Side-chain substitutions in a minibinder against a thioredoxin-like protein

The surface covered by the binder lay mostly on loops of the target, a thiol-disulfide isomerase or thioredoxin from Sphaerotilaceae. It comprised a tryptophan next to the thioredoxin cysteine motif, a neighbouring loop bearing valine, arginine and methionine, and several charged residues at the margins. All structures and effects on binding described here were predicted by computation, and none was measured.

Target sequence: MSTRPTPSHDAARRGASSRALTAIASLGAALFMTLSPVHAADVGQALPVASVPGADGAPVPLYDGKAKLTYVDFWASWCGPCRESFPWMNEMQAKYGAQGLRIVAVNLDARRDDAQAFLKEVPAKVALAFDPKGGSAQRVGVRAMPSSVVLGPDGRVLMEHAGFRAEDKAELEARIAAALKAAKAP

Starting binder, 66 residues: PPFEDAELVVQLGDYYIYEKDGKFYVREVDDPRPSEFDTLEDLRKYAEFFGLDEIYEAFRRRYERQ

In silico complex, binder last:
Amino acid sequence: MSTRPTPSHDAARRGASSRALTAIASLGAALFMTLSPVHAADVGQALPVASVPGADGAPVPLYDGKAKLTYVDFWASWCGPCRESFPWMNEMQAKYGAQGLRIVAVNLDARRDDAQAFLKEVPAKVALAFDPKGGSAQRVGVRAMPSSVVLGPDGRVLMEHAGFRAEDKAELEARIAAALKAAKAP
Amino acid sequence: PPFEDAELVVQLGDYYIYEKDGKFYVREVDDPRPSEFDTLEDLRKYAEFFGLDEIYEAFRRRYERQ
Repeated sequence: MSTRPTPSHDAARRGASSRALTAIASLGAALFMTLSPVHAADVGQALPVASVPGADGAPVPLYDGKAKLTYVDFWASWCGPCRESFPWMNEMQAKYGAQGLRIVAVNLDARRDDAQAFLKEVPAKVALAFDPKGGSAQRVGVRAMPSSVVLGPDGRVLMEHAGFRAEDKAELEARIAAALKAAKAP
Repeated sequence: PPFEDAELVVQLGDYYIYEKDGKFYVREVDDPRPSEFDTLEDLRKYAEFFGLDEIYEAFRRRYERQ
């Protein structure tokens, strides 16, 4: 185990520590090219995860060409702000579902019983998927909890958001609404 | 300054772990948005998931000595 903790079971944070040295070479303008973070999925790239198993083990697609946007949320029962994000996600699914928004909440609990206990208190009205080994979060580069990515119909990442606070709700909703409008334009 | 109101702060590598008002927080040095946990056990589960056992143990040892 290195002295530098890694997120997502070995995913490395891009950062100033430079120990995770996957891409640091130049000064100045090459920064966005030379720091090769293994954290959140890069905007504009296809998400490196296409599906996650659902409650019955059948794959739940994260994108399938039908939804205009997919909001993918990574959560766990041990995540304090996840109790607040779920009611908001339920509201967003209800408000924007007919406009082409699909929300998928990917659970990261090692034990399903912990996820189930959480959901008894905080009901989900969105699609659920379960990743007890954390491989999807690791490939996406999730480092904060909760974390979310928004995908276009082809799986390209349109935006990401780390954490969840009540003050973020209005801005997050506005960005979702704008992305839905843009997806309809072509 | 970060952590003005924190009771205990530990830094190791690219992470801070701290306690404030009976809750626990993890943040990356370059990101001011912490992950929040209601209990030390929830923090432990987060640390296990993200491979942060070393900073968690450094924090836990200091926290439990207080």

The binder initially met this surface with its first helix and two strands. Each trial substituted binder residues in the best design so far, termed the parent, and was compared with it.

Trial 1. The first substitution was phenylalanine 37 to valine, in the fourth strand, where the ring had rested against the target's Trp78. It was expected to enhance affinity, and the variant became the parent. Valine only grazed Trp78 and Gly80. The binder shifted, bringing its Phe50 against the target's Ala144, while its Tyr46 lost contact with Met145 and a hydrogen bond to the Arg143 backbone. These exchanges did not readily explain the gain.

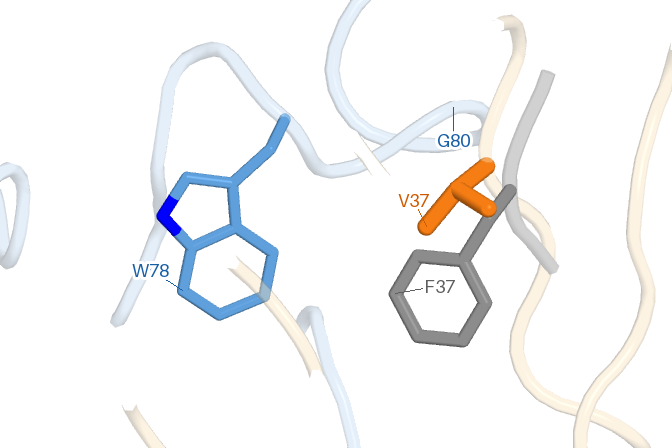
Phenylalanine 37 to valine beside target Trp78 and Gly80, with the old side chain in gray, the new in orange and target residues in blue. Only one of the repeated predictions is pictured each time, with dashes for its possible hydrogen bonds; a bond that most other predictions lack is treated as absent in the text.

Trial 2. Proline 2, a loop residue without lasting target contact, was changed to isoleucine. Predicted affinity stayed about the same, and the parent was kept. Isoleucine likewise made no stable contact, although the binder moved and its Phe50 left the target's Ala144.

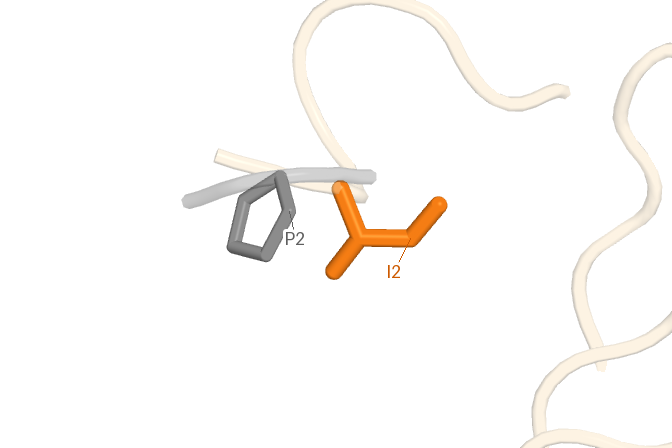
Proline 2 to isoleucine, with no target residue near enough to show.

Trial 3. Glycine 51 to glutamate altered the loop after the first helix, at a position with no consistent target contact. No appreciable change in affinity was expected, so the parent stood. Glutamate found no partner either, and probably remained in solvent.

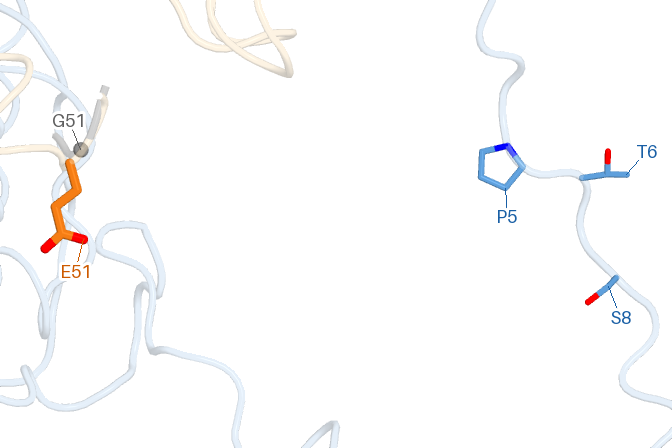
Glycine 51 to glutamate, with target Pro5, Thr6 and Ser8.

Trial 4. The same non-contacting position was next changed from glycine 51 to leucine. This was expected to reduce affinity greatly and was not retained. The complex could not be modelled reliably. Since glutamate had been tolerated, losing glycine was an insufficient explanation; a branched, nonpolar side chain may have suited this loop poorly.

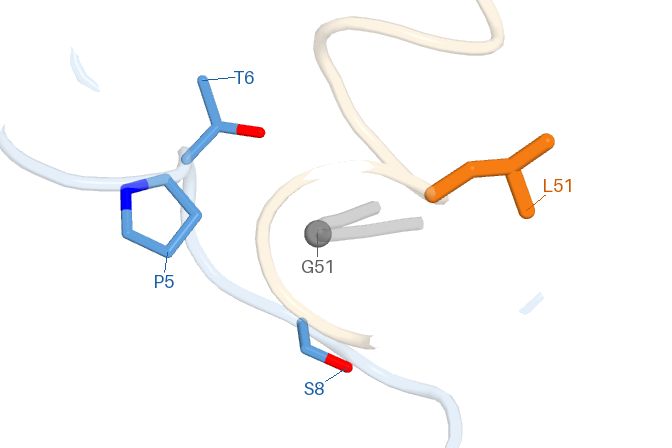
Glycine 51 to leucine, with target Pro5, Thr6 and Ser8.

Trial 5. Arginine 33 to proline replaced a loop residue that formed a salt bridge with the target's Asp168 but lay near the similarly charged Arg165. Affinity was expected to remain much as before, and the parent was kept. Proline made no persistent contact, and the binder's Phe50 slipped off Ala144. Removing an attraction and a repulsion together may have had little net effect.

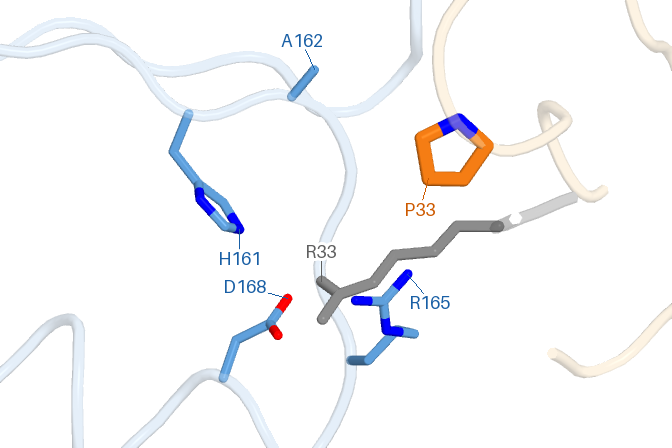
Arginine 33 to proline, with target His161, Ala162, Arg165 and Asp168.

Trial 6. Valine 37 to methionine revisited the strand position that brushed the target's Trp78 and Gly80. The substitution was expected to enhance affinity greatly, and it was carried forward. Methionine touched those residues just as lightly, while the binder shifted and its Phe50 parted from Ala144. A flexible, unbranched side chain may have let the binder settle better than valine or phenylalanine had, but the contacts did not account for the gain.

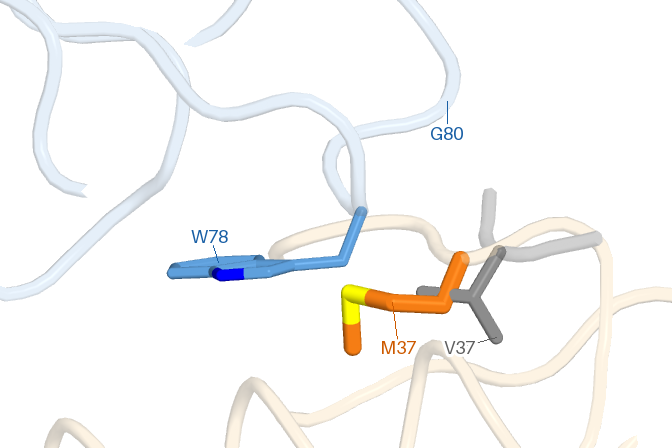
Valine 37 to methionine, with target Trp78 and Gly80.

Trial 7. Three substitutions were combined: arginine 33 to isoleucine, aspartate 38 to leucine and phenylalanine 49 to glutamate. Arg33 had by then only skimmed the target's Ala144 and Ala162, and Asp38 its Gly80, whereas Phe49 lay against Trp78, Leu108, Gly134 and Ala137. A large reduction in affinity was expected, and the set was discarded. No dependable binding arrangement emerged. Placing a charge on that nonpolar patch was a plausible cause, though this trial could not separate the three.

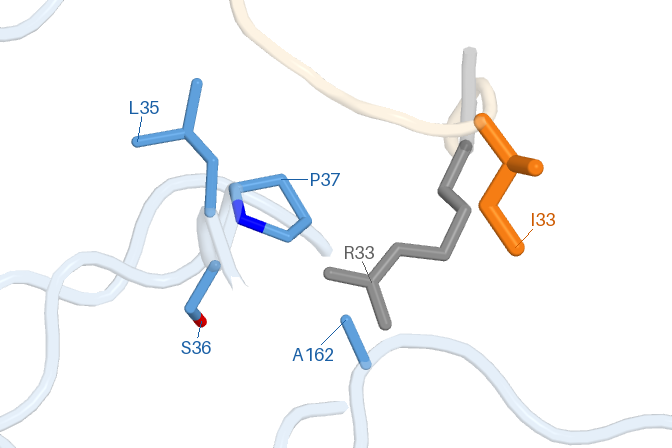
Arginine 33 to isoleucine, with target Leu35, Ser36, Pro37 and Ala162.

Trial 8. Tyrosine 46 to phenylalanine removed a hydroxyl from the first helix, where tyrosine had contacted the target's Trp78 and hydrogen-bonded to the Arg143 backbone. Expected to enhance affinity, this variant became the parent. The binder adjusted, and phenylalanine lay against both Trp78 and Met145. The hydrogen bond may not have repaid the cost of shedding water from a hydroxyl in these nonpolar surroundings.

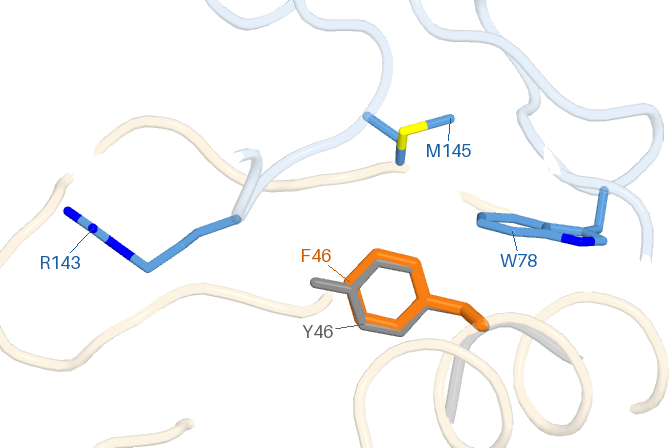
Tyrosine 46 to phenylalanine, with target Trp78, Arg143 and Met145.

Trial 9. Phenylalanine 50 to tyrosine added a hydroxyl one helical turn further on, to a ring nestled against the target's Val142, Arg143 and Met145. This was expected to reduce affinity sharply, so phenylalanine was kept. Tyrosine hydrogen-bonded to the Val142 backbone and still touched Arg143, but no longer packed against Val142 or Met145; the binder's Phe49 also lost Ala137. Accommodating the hydroxyl apparently sacrificed more valuable nonpolar contact.

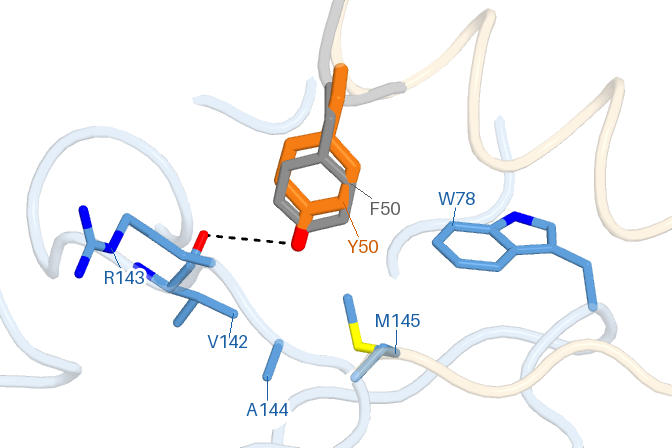
Phenylalanine 50 to tyrosine, with target Trp78 and Val142 through Met145.

Trial 10. Glutamate 28 to serine and aspartate 42 to glutamate were combined with phenylalanine 50 to tyrosine. On the target, Glu28 had formed a salt bridge with Arg143, Asp42 had touched Trp78, and Phe50 had contacted Val142, Arg143 and Met145. Together they were expected to reduce affinity severely, and none was adopted. The binder could not be placed with confidence. Tyrosine alone had incurred a large predicted loss, so the other two substitutions could not be judged.

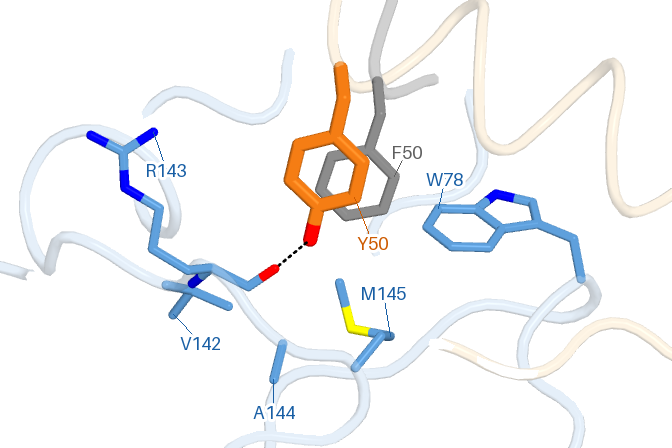
Phenylalanine 50 to tyrosine in the triple variant, with target Trp78 and Val142 through Met145.

Trial 11. Aspartate 30 to glycine and aspartate 31 to valine, both in a loop, accompanied glutamate 64 to aspartate in the second helix. None of the original residues had steadily touched the target. The combination was expected to enhance affinity and became the parent. Val31 leaned on the target's Arg143, while Gly30 and Asp64 made no lasting contact. As the binder shifted, its Arg33 reached Gly163 and paired again with Asp168, near Arg165, and its Phe49 left Ala137. Valine against the hydrocarbon portion of arginine may have helped, as may a more pliable loop, but no substitution was isolated.

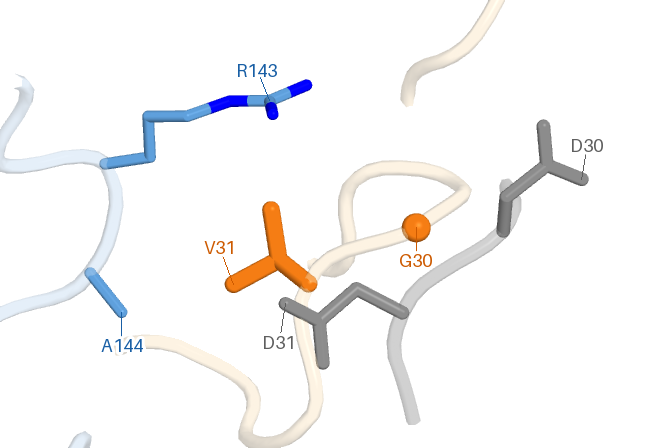
Aspartate 31 to valine and aspartate 30 to glycine, with target Arg143 and Ala144.

Trial 12. Phenylalanine 49 to glutamate was now made alone, replacing a ring that covered the target's Trp78, Leu108 and Gly134. It was expected to reduce affinity greatly, and the parent was retained. Glutamate still met Trp78 and Leu108 but lost Gly134, and the binder's Met37 and Phe50 moved onto Trp78. A carboxylate probably paid heavily for lying on a nonpolar patch, which could also have explained trial 7.

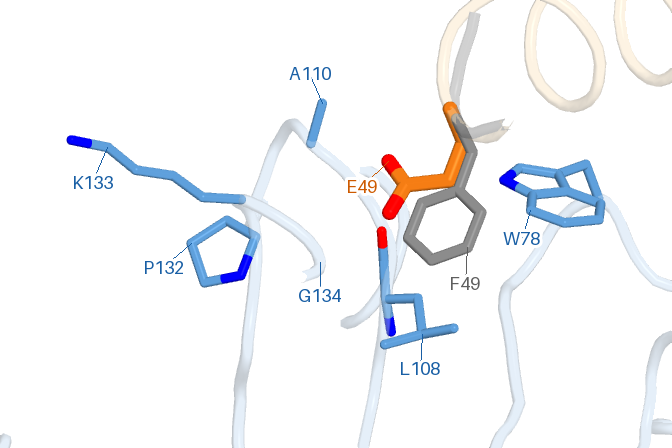
Phenylalanine 49 to glutamate, with target residues including Trp78, Leu108 and Gly134.

Trial 13. The substitutions were glutamate 28 to glutamine, valine 29 to proline and glutamate 36 to glutamine. Glu28 had paired with the target's Arg143, which Val29 grazed, while Glu36 had touched Pro81 and shared a backbone hydrogen bond with Gly80. Affinity was expected to fall steeply, and the variant was set aside. Gln28 instead contacted Ala144 and hydrogen-bonded to the Met145 backbone, and Pro29, Asp14 and Tyr15 of the binder engaged Arg143. Gln36 scarcely reached Gly80 or Pro81, and the binder's Val31 and Arg33 lost earlier contacts. The new interactions apparently could not replace the salt bridge and backbone bond, although individual effects were unresolved.

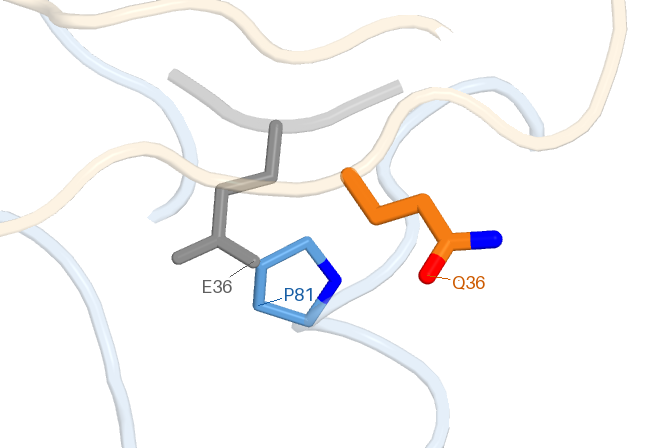
Glutamate 36 to glutamine, with target Pro81.

Trial 14. Proline 2 to tyrosine, arginine 33 to threonine and phenylalanine 46 to valine were made together. Pro2 had brushed the target's Arg165; Arg33 had lain on Ala162 and Gly163, near Arg165, and paired with Asp168; Phe46 had contacted Trp78. The set was expected to reduce affinity substantially and was not kept. Tyr2 had no stable partner, Thr33 touched Ala144 and Ala162 without a salt bridge, and Val46 remained against Trp78. Because positions 2 and 33 had tolerated other substitutions in an earlier parent, losing the ring at 46 was a likely but unproven cause.

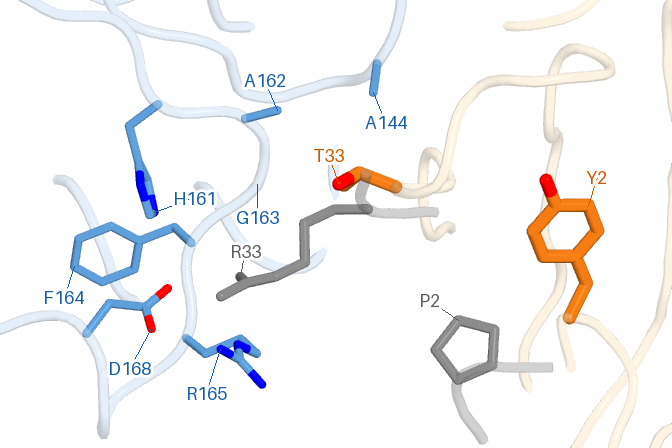
Arginine 33 to threonine and proline 2 to tyrosine, with target residues including Ala144, Ala162, Arg165 and Asp168.

Trial 15. Serine 35 to phenylalanine replaced a small residue of the fourth strand that hydrogen-bonded to the backbone of the target's Met145. A large reduction in affinity was expected, and serine was retained. The ring contacted Trp78, Ala144 and Met145, and the binder's Met37, Lys45 and Phe50 also gained contacts. However, the hydrogen bond disappeared, Arg33 left the target's Gly163, and Phe50 left Arg143. The bulky ring probably displaced the binder while depriving a backbone group of its partner.

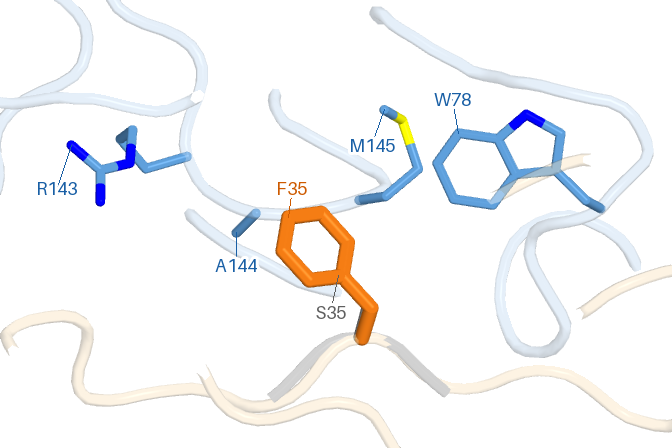
Serine 35 to phenylalanine, with target Trp78, Arg143, Ala144 and Met145.

Trial 16. Glutamate 36 to alanine shortened the residue that touched the target's Pro81 and hydrogen-bonded to Gly80, backbone to backbone. Affinity was expected to be essentially unchanged, and the parent stood. Alanine preserved both interactions despite a shift of the binder, suggesting that this position contributed chiefly through its main chain.

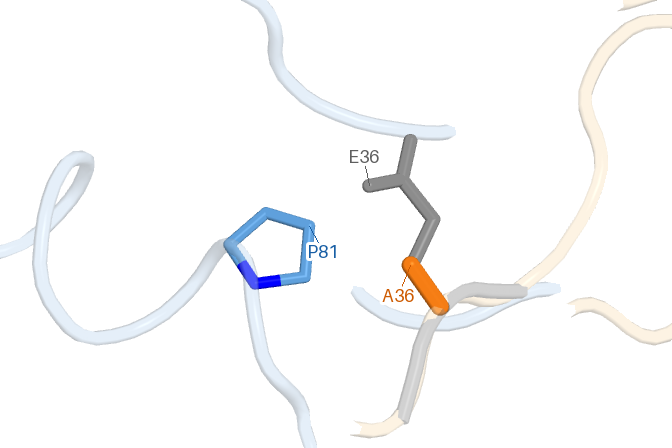
Glutamate 36 to alanine, with target Pro81.

The best design overall was that of trial 11, which carried Gly30, Val31, Met37, Phe46 and Asp64. Its interface was modelled with confidence, and its predicted affinity was far above that of the starting binder.

Final binder: PPFEDAELVVQLGDYYIYEKDGKFYVREVGVPRPSEMDTLEDLRKFAEFFGLDEIYEAFRRRYDRQ

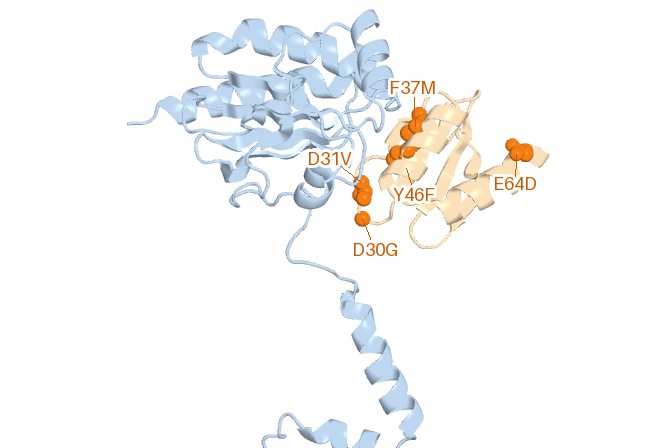
The final complex, with the target in pale blue, the binder in pale orange and side chains differing from the start as orange spheres.

For this target, the predictions favored a nonpolar helical face, with binder phenylalanines at 46, 49 and 50 covering the target's Trp78, Leu108, Gly134, Arg143 and Met145. They also favored a small hydrogen-bonding residue at binder position 35, facing the Met145 backbone, and methionine at 37, despite its sparse contacts. Position 36 appeared to need only its backbone bond to the target's Gly80 and light contact with Pro81. The final model placed the binder's Glu28 and Val31 against Arg143, its Asp42 and Lys45 against Trp78, and Lys45 in a salt bridge with Asp114, although none of these was tested alone; the binder's Arg33 had seemed dispensable in an earlier parent. The predictions argued against hydroxyls on the rings at 46 and 50, even where they formed hydrogen bonds, and against a negative charge at 49, a bulky ring at 35 or leucine at 51.